Q: The target is the alkaline shock protein from Caloramator, possibly a single domain of it: METEINVNEMGQVKIAPEVISLIASMAVSEVQGVSDLTAGFTGDMLEKVGVKSPGKGIKVQLGENEVLIDVYLIVEYGVVIPELAKEVQRKVKLSVETMTGINVTQVNVHIQGVNFQKEVKDDDKLKK

The starting antibody Fv, numbered sequentially along each chain, is: VH: QVHLEESGGGLVKPGGSLRLSCVASGFDFNFSALSWIRQAPGKGLEWLSYIGGLYGGTSNADSMKGRFTISRDNARSSLYLQVHSLRVEDTAVYYCARNNLDMKEGTLYLDHWGQGTLVTVSS VL: QSALTQPPSASGTPGQRVTISCSGSSSKIARLGLHWYQQLPGTAPKLLIYSDTKRASGVPDRFSGSRSGTSASLAISGLRSEDEADYYCAAFDETSYQTVFGTGTKVTVL

Predicted complex (target, then binder):
């Protein structure tokens, strides 16, 4: 189901839920302490057999002029989960509303697990 | 190359109306948020209004008080500011600017500005 | 609309370092970082620095930004006559989707 965002002189401009989930996933990737987005067992199996899953770990539910977003994620060991969840909510809402103009009424954050891996001493990933 | 060009300013009597336009090129207008900013002669910058991408939610400064309406026409890559019930204190150069997202910090800044259009409100 | 406070003026001779402060009435606004705009005489504003420290494309590295607590600073090292302009800081409040500009600082090159 597509969110119908705008009608102009040339006709309707519609935005697919997959675009919203992509924007949301980009915002989540910028939150310090998020290790990964997870689609859960079923989604990960589909990726292994070559089915692409854009917006992995993001569920988008459409309403009239508004959307509800569910985010499923793995966090790094040692994060303050309530604070991380608030930052995920803030950045997802900001990014989606800035780019699409859709009112984001809820961002529900589902912590699916914790990554216990030791940090690697190279200059990858997240700054601390 | 990003370009923004305002037009529609001019001399208007108090109580009059104008529609300011901003034509954009060189970027994906449909998914870009935009703002109007004004500057009275010899004064500082005053942010007026924001419109989000595509079907944009809006935000307006209290100073607009329902007299100004922001809108966008994505087919024409154009941003508008409809100004009503103009007063002498609305005399200013009006700028459009593109909001860019710093996704890492979660903030917006104005990365490209037009050259402005002058509105003079005088009897 | 909350103001960001800047000194009304600053000056220096060519080659000197000039700093401009910007302080907000709310630490929540300053949390997201501050942006800096340059307005040369008779022209539109231009982005210099965003998110406290990040230089916009094409801005020379003699322009730098920093933040300490609720205050931010723009520094111009190696001051040149072409740096004579008005400088504005700004903050964005993502909750209200409003931008607040500072009061502006006129930099004069002596």
């Amino acid at each position: 189901m597509e969110t119908e965002i705008n009608v102009n002189e040339m006709g309707q401009v519609k935005i697919a839920p997959e675009v919203i989930s992509l924007i949301a996933s980009m915002a989540v990737s910028e939150v310090q302490g998020v290790s990964d987005l997870t689609a859960g067992f079923t989604g990960d199996m589909l990726e292994k057999v070559g089915v692409k899953s854009p917006g992995k770990g993001i569920k988008v539910q459409l309403g009239e002029n508004e959307v509800l977003i569910d985010v499923y994620l793995i966090v790094e060991y040692g994060v303050v989960i309530p604070e991380l969840a608030k930052e995920v909510q803030r950045k997802v809402k900001l990014s989606v509303e800035t780019m699409t103009g859709i009112n984001v009424t809820q961002v529900n954050v589902h912590i699916q697990g914790v990554n216990f891996q030791k940090e690697v001493k190279d200059d990858d990933k997240l700054k601390k | 190359q990003v370009h923004l060009e305002e037009s529609g300013g001019g001399l208007v009597k108090p109580g009059g109306s104008l529609r300011l336009s901003c034509v954009a090129s060189g970027f994906d207008f449909n998914f870009s948020a935009l703002s109007w900013i004004r500057q009275a002669p010899g004064k500082g910058l005053e942010w007026l209004s924001y419109i989000g991408g595509l079907y944009g939610g809006t935000s307006n400064a209290d100073s607009m008080k329902g007299r100004f309406t922001i809108s966008r026409d994505n087919a024409r890559s154009s941003l508008y500011l409809q100004v009503h019930s103009l007063r002498v204190e609305d005399t200013a150069v009006y700028y459009c600017a593109r909001n860019n997202l710093d996704m890492k910090e979660g903030t917006l800044y104005l990365d490209h500005w037009g050259q402005g259009t002058l509105v003079t409100v005088s009897s | 609309q909350s103001a960001l406070t800047q000194p009304p003026s600053a000056s220096g001779t060519p080659g000197q370092r000039v700093t401009i402060s910007c302080s907000g009435s709310s630490s929540k606004i300053a949390r997201l970082g501050l942006h800096w705009y340059q307005q040369l005489p008779g022209t539109a504003p231009k982005l210099l620095i965003y998110s406290d420290t990040k230089r916009a494309s094409g801005v020379p590295d003699r322009f730098s930004g920093s933040r300490s607590g609720t205050s931010a600073s723009l520094a111009i090292s190696g001051l040149r006559s072409e740096d004579e302009a008005d400088y504005y800081c700004a903050a964005f409040d993502e909750t209200s989707y409003q931008t607040v500009f500072g009061t502006g600082t006129k930099v004069t090159v002596l």

A: All the structures and binding effects here come from computation, not measurement.

Q: What does VL Q98S, in CDR-L3, do?

A: Predicted binding is stronger, and this design becomes the running best. Neither glutamine nor serine keeps a steady contact with the target. Elsewhere, VH L108 begins to pack against target L94, so the effect may be indirect, but no contact of the edited residue explains it.

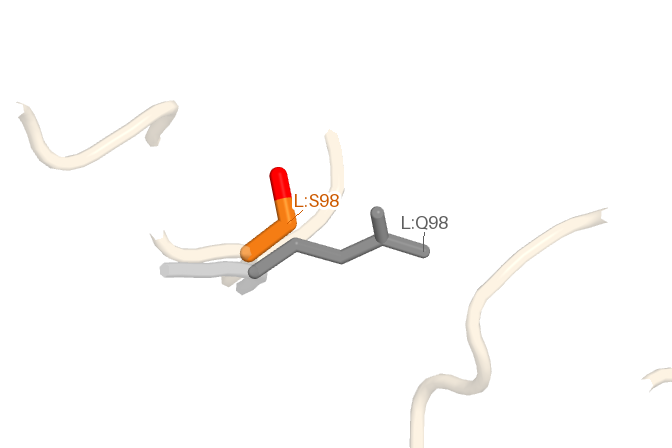
VL Q98S has no target residue near enough to draw; close-ups show old side chains in gray, new ones in orange and target residues in blue. In every panel, a dashed line is a polar contact in that particular model; a bond that most other predictions lack is treated as absent in the text.

Q: With that serine in place, what about VH F31R in CDR-H1?

A: It is predicted to be strongly deleterious, so F31 stays. The phenylalanine rests against M99 in a target helix, whereas the arginine cannot be placed with confidence. An aromatic ring suits methionine's nonpolar side chain, and a charged group probably fits poorly there.

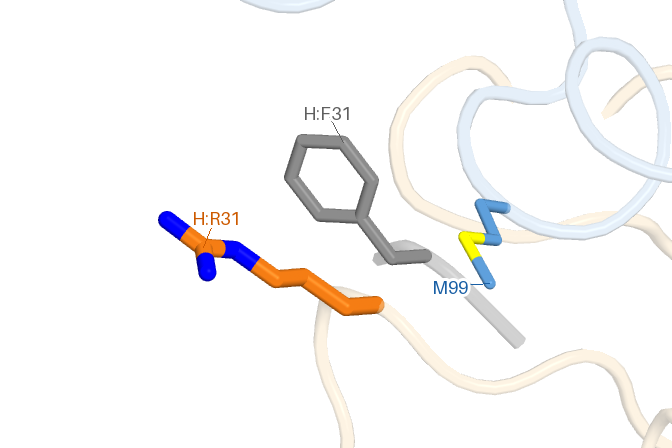
VH F31R is shown beside target M99.

Q: How does VH G52T, in CDR-H2, fare?

A: Predicted binding is much weaker, and the edit is dropped. Glycine only grazes target E97, T98 and G101, while threonine packs against them, and VH M103 loses its contact with target A27. More contact need not help: the branched side chain may crowd this spot or strain the loop.

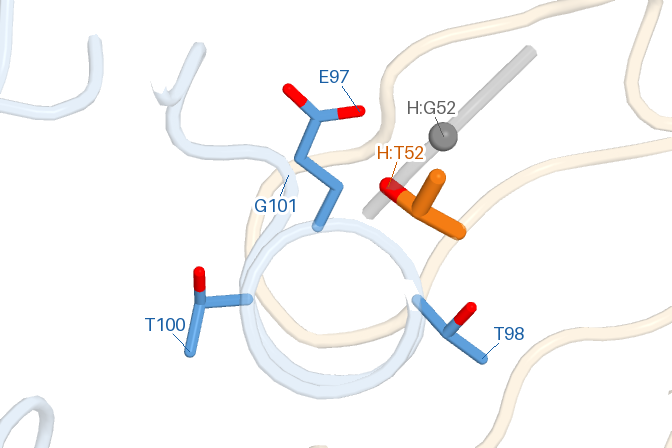
VH G52T appears with target E97, T98, T100 and G101.

Q: And VH L108F, in CDR-H3?

A: This edit is predicted to be highly deleterious, so leucine is kept. It lies against the target's helical residues L94 and T98, while phenylalanine has no reliable modelled position. Both are hydrophobic, which suggests that the ring's size or shape is the trouble.

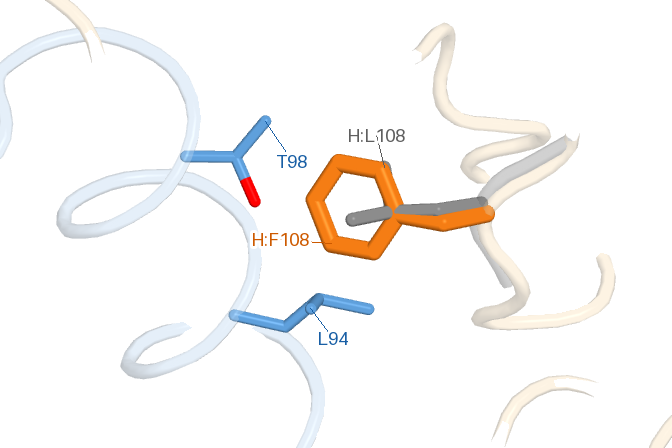
VH L108F is laid onto the earlier design's pose, with target L94 and T98.

Q: What happens with VH Y55H in CDR-H2?

A: Predicted binding is far weaker, and the running best is unchanged. Tyrosine packs against target I102, and its backbone hydrogen-bonds to the backbone of target T100. Histidine gives up both interactions and meets target I5 and N6 instead. The smaller, polar ring may hold the loop less well in its bonding position.

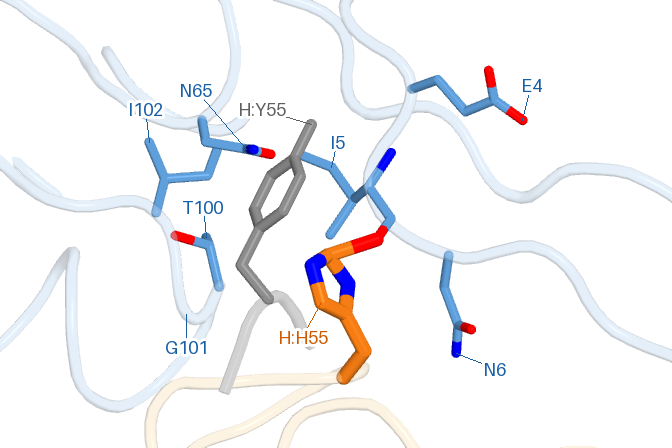
VH Y55H is drawn among target residues including I5, N6, T100 and I102.

Q: What about VH Y55L at the same position?

A: Leucine is predicted to be beneficial and joins the running best. It preserves the backbone bond to target T100 and the contact with I102, and adds packing against target I5 and G101. A compact hydrophobic side chain seems to fit between these loop isoleucines without disturbing the backbone pairing.

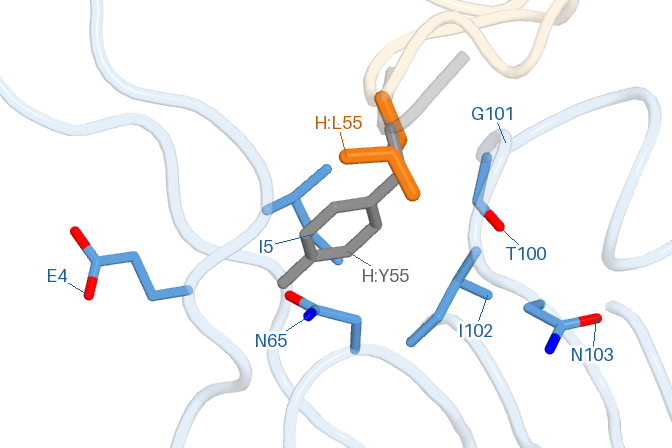
VH Y55L is drawn among target residues including I5, T100, G101 and I102.

Q: How does a design with VH G52S/VL G33P, in CDR-H2 and CDR-L1, compare?

A: Its predicted binding is stronger, and both edits are carried forward. Where VH G52 only brushes target T98, serine packs against it and hydrogen-bonds to the backbone of target G101. In exchange, VH G53 loses its backbone bond to that same glycine, and VH M103 loses target A27. VL position 33 has no lasting target contact before or after. Serine may offer a hydroxyl without threonine's crowding methyl group, but the proline could also matter, so neither edit can take the credit alone.

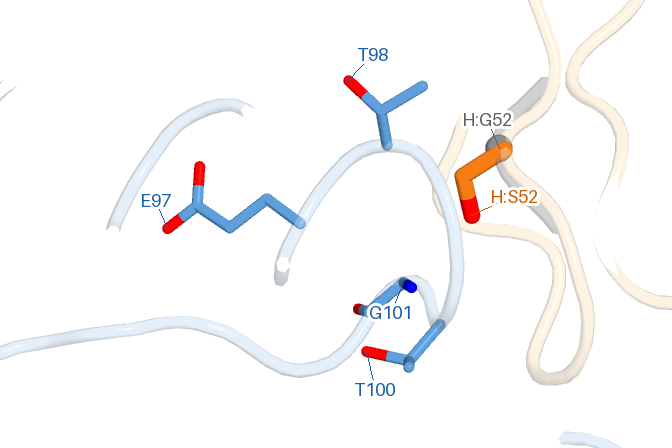
VH G52S appears with target E97, T98, T100 and G101.

Q: What comes of VH M103Q in CDR-H3?

A: Predicted binding is weaker, so methionine remains. It lies against M26 and E30 on a target helix, whereas glutamine keeps only E30. VH L55 also loses its packing with target G101. The polar amide is probably a poorer partner for the target's methionine, despite its similar length.

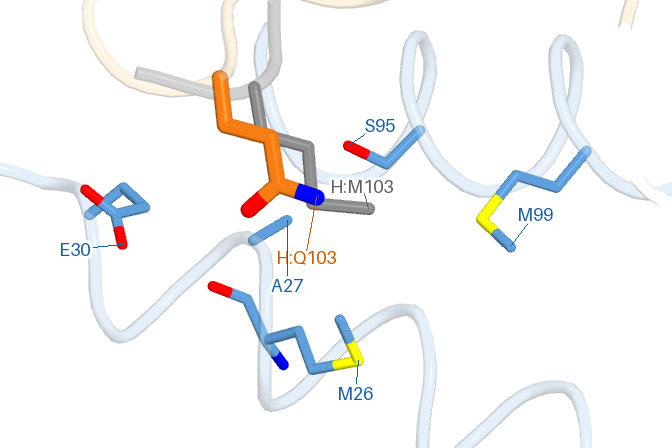
VH M103Q is shown with target M26, A27, E30, S95 and M99.

Q: And VL F92E, in CDR-L3?

A: The edit is predicted to be deleterious and is not kept. Phenylalanine packs against target L94, but glutamate finds no steady partner. Elsewhere, VH M103 gains target A27 and VH L108 gains target L94, while VH L55 loses target G101. Those gains apparently cannot offset replacing a nonpolar contact with a charge.

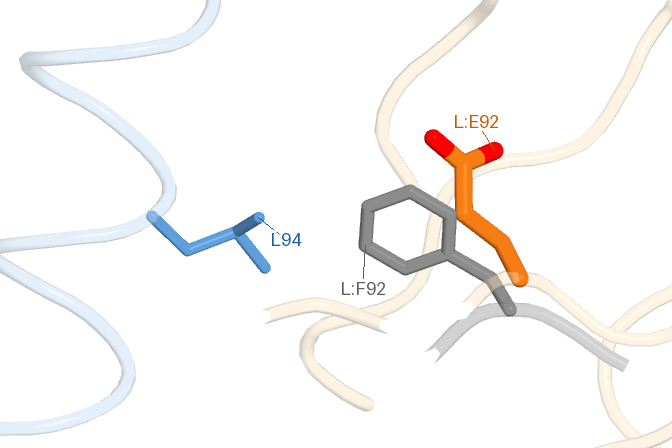
VL F92E is shown beside target L94.

Q: What is the effect of VH L55F/E105N, spanning CDR-H2 and CDR-H3?

A: Together they make predicted binding weaker, and both are set aside. Leucine at VH 55 contacts target I5, N6, I15, T100, G101 and I102 in the running best. Phenylalanine retains the backbone bond to T100 and reaches target V13, but no longer packs against I5, T100 or G101. Meanwhile, the backbone hydrogen bond from VH E105 to target R90 gives way to a glancing contact with asparagine. Either loss could be responsible.

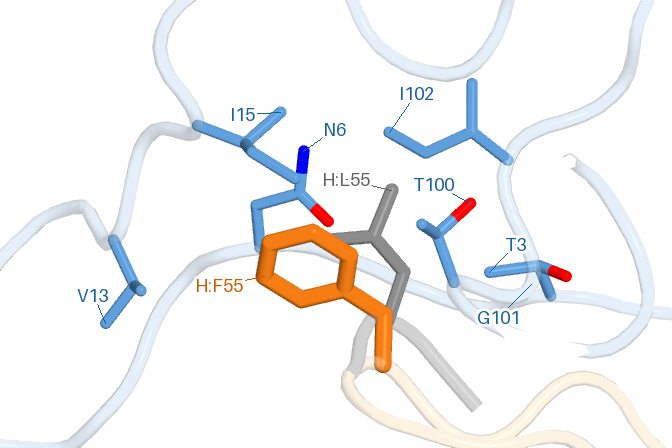
VH L55F is drawn among target residues including N6, V13, I15, T100 and I102.

Q: How about VH L55N on its own?

A: Predicted binding is much weaker, so leucine stays. Asparagine has no dependable placement, in contrast to leucine's fit against target I5, I15 and I102. The two side chains are close in size, so this result, like the one for histidine, points to a need for hydrophobic character.

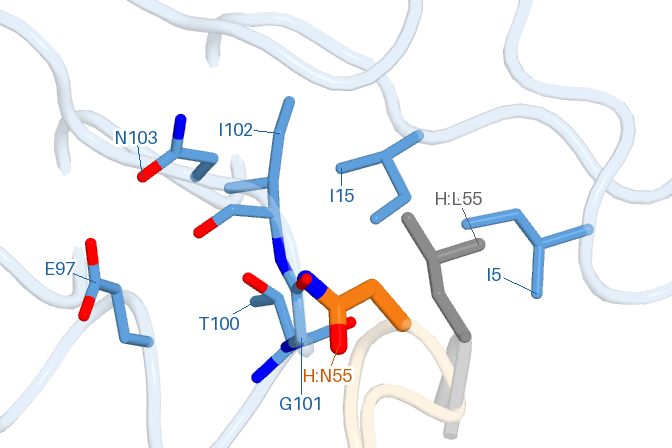
VH L55N is laid onto the earlier design's pose, with target residues including I5, I15, T100 and I102.

Q: What does the neighbouring edit VH L54F do?

A: It is predicted to be neutral, and the running best stands. Leucine contacts target I15 and T100, and phenylalanine keeps both while adding target V13. There appears to be room for a ring, though the extra contact brings no clear benefit.

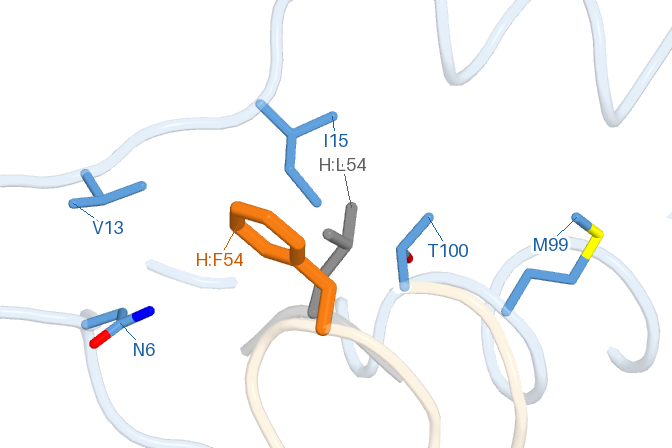
VH L54F appears with target N6, V13, I15, M99 and T100.

Q: And VH T107Q, in CDR-H3?

A: Predicted binding is about the same, so threonine is retained. Both side chains only skim target L94, which suggests that neither contributes much to the interface.

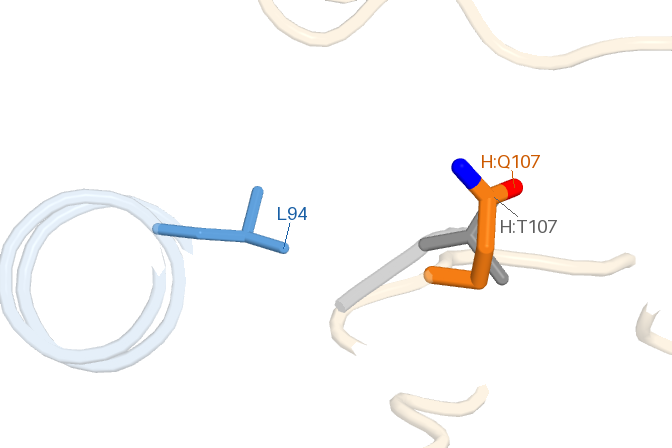
VH T107Q is shown beside target L94.

Q: How does VH L54I/VL F92L fare?

A: The pair is predicted to be neutral and is not adopted. Isoleucine at VH 54 meets target I15 and T100 just as leucine does. At VL 92, leucine hardly reaches target L94, where phenylalanine packs. However, VH L108 gains contact with that residue, and VH L55 gains a backbone hydrogen bond to target N6. These shifts may balance out, though the separate effects of the edits are unknown.

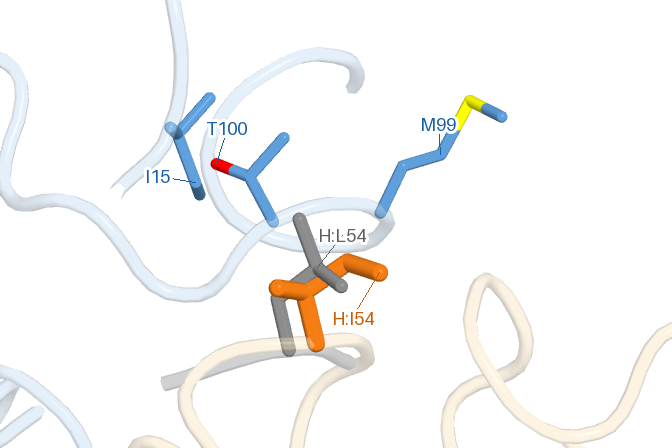
VH L54I is drawn with target I15, M99 and T100.

Q: What about VH G53H/VL Y97D, in CDR-H2 and CDR-L3?

A: This design's predicted binding is far weaker, and it is discarded. In the running best, VH G53 pairs its backbone with that of target T98, while VL Y97 lies against target L94 and hydrogen-bonds to target E97. Neither replacement can be positioned reliably. Histidine may not fit where glycine approaches so closely, and aspartate may be repelled by the target's glutamate, but the two effects cannot be separated.

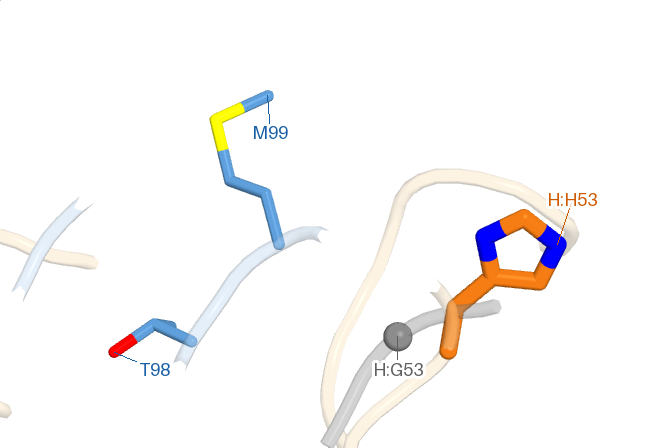
VH G53H is laid onto the earlier design's pose, with target T98 and M99.

Q: What happens with VL E94L/Y97W, both in CDR-L3?

A: The combination is predicted to be strongly deleterious, so neither edit is kept. VL E94 packs against target R90 and forms a salt bridge with it, and VL Y97 engages target L94 and E97. The placement of both new residues is uncertain. Leucine cannot supply the charge, and the bulkier tryptophan lacks tyrosine's hydroxyl, so either or both could account for the drop.

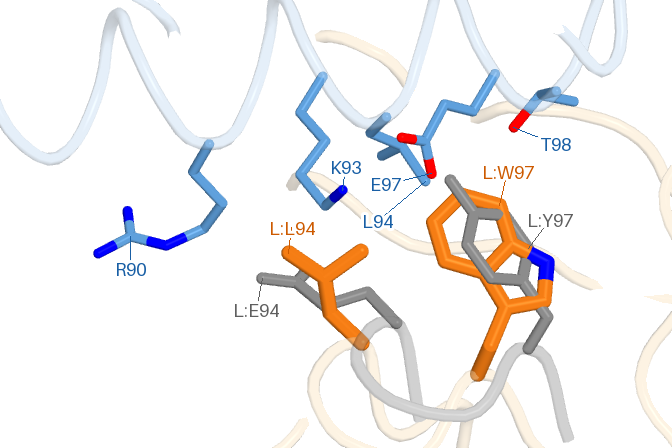
VL E94L/Y97W appears with target R90, K93, L94, E97 and T98.

Q: How does VH K104H, in CDR-H3, compare?

A: Predicted binding is essentially unchanged, and lysine stays. Both residues pack against target E30 and make a backbone hydrogen bond to target K91. That bond needs no particular side chain, which may explain the tolerance.

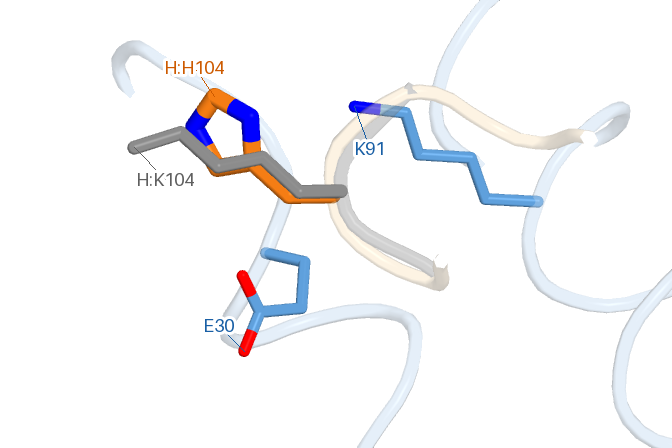
VH K104H is shown with target E30 and K91.

Q: Which design is best overall?

A: It carries VH G52S/Y55L and VL G33P/Q98S. Its predicted binding is much stronger than that of the starting design, and its interface is modelled with confidence. Its sequence is: VH: QVHLEESGGGLVKPGGSLRLSCVASGFDFNFSALSWIRQAPGKGLEWLSYISGLLGGTSNADSMKGRFTISRDNARSSLYLQVHSLRVEDTAVYYCARNNLDMKEGTLYLDHWGQGTLVTVSS VL: QSALTQPPSASGTPGQRVTISCSGSSSKIARLPLHWYQQLPGTAPKLLIYSDTKRASGVPDRFSGSRSGTSASLAISGLRSEDEADYYCAAFDETSYSTVFGTGTKVTVL

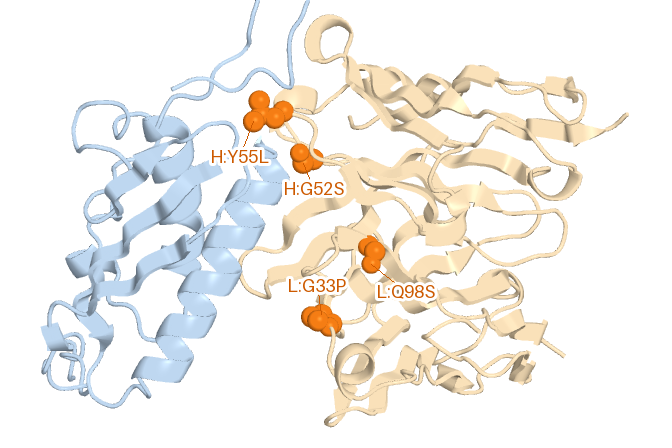
The whole final complex has the target in pale blue and the binder in pale orange, with side chains that differ from the start as orange spheres.

Q: What does this target want from a binder?

A: The predictions favor a close-fitting CDR-H2, with VH G53 and L55 bonding backbone to backbone with target T98 and T100. Leucine is the best residue tried at VH 55, where it meets target I5, I15 and I102. VH 54 accepts either leucine or phenylalanine. At VH 52, the small serine is favored, at least alongside VL P33.

Along the target's helices, they favor nonpolar side chains of matching shape: VH F31 against target V19 and M99, VH M103 against target M26, VH L108 against target T98, and VL F92 against target L94. VH L101 also packs against target L94 and S95, though no edit tests it. Polar contacts complete the modelled interface, with an acidic VL E94 pairing with target R90, VL Y97 bonding to target E97, and the backbone of VH 104 to 106 holding target R90 and K91.

The predictions argue against charge at VH 31 or VL 92, polar replacements at VH 55 or 103, threonine at VH 52 and a phenyl ring at VH 108. Changing VH G53, VL E94 or VL Y97 also looks risky, although that evidence comes only from paired edits.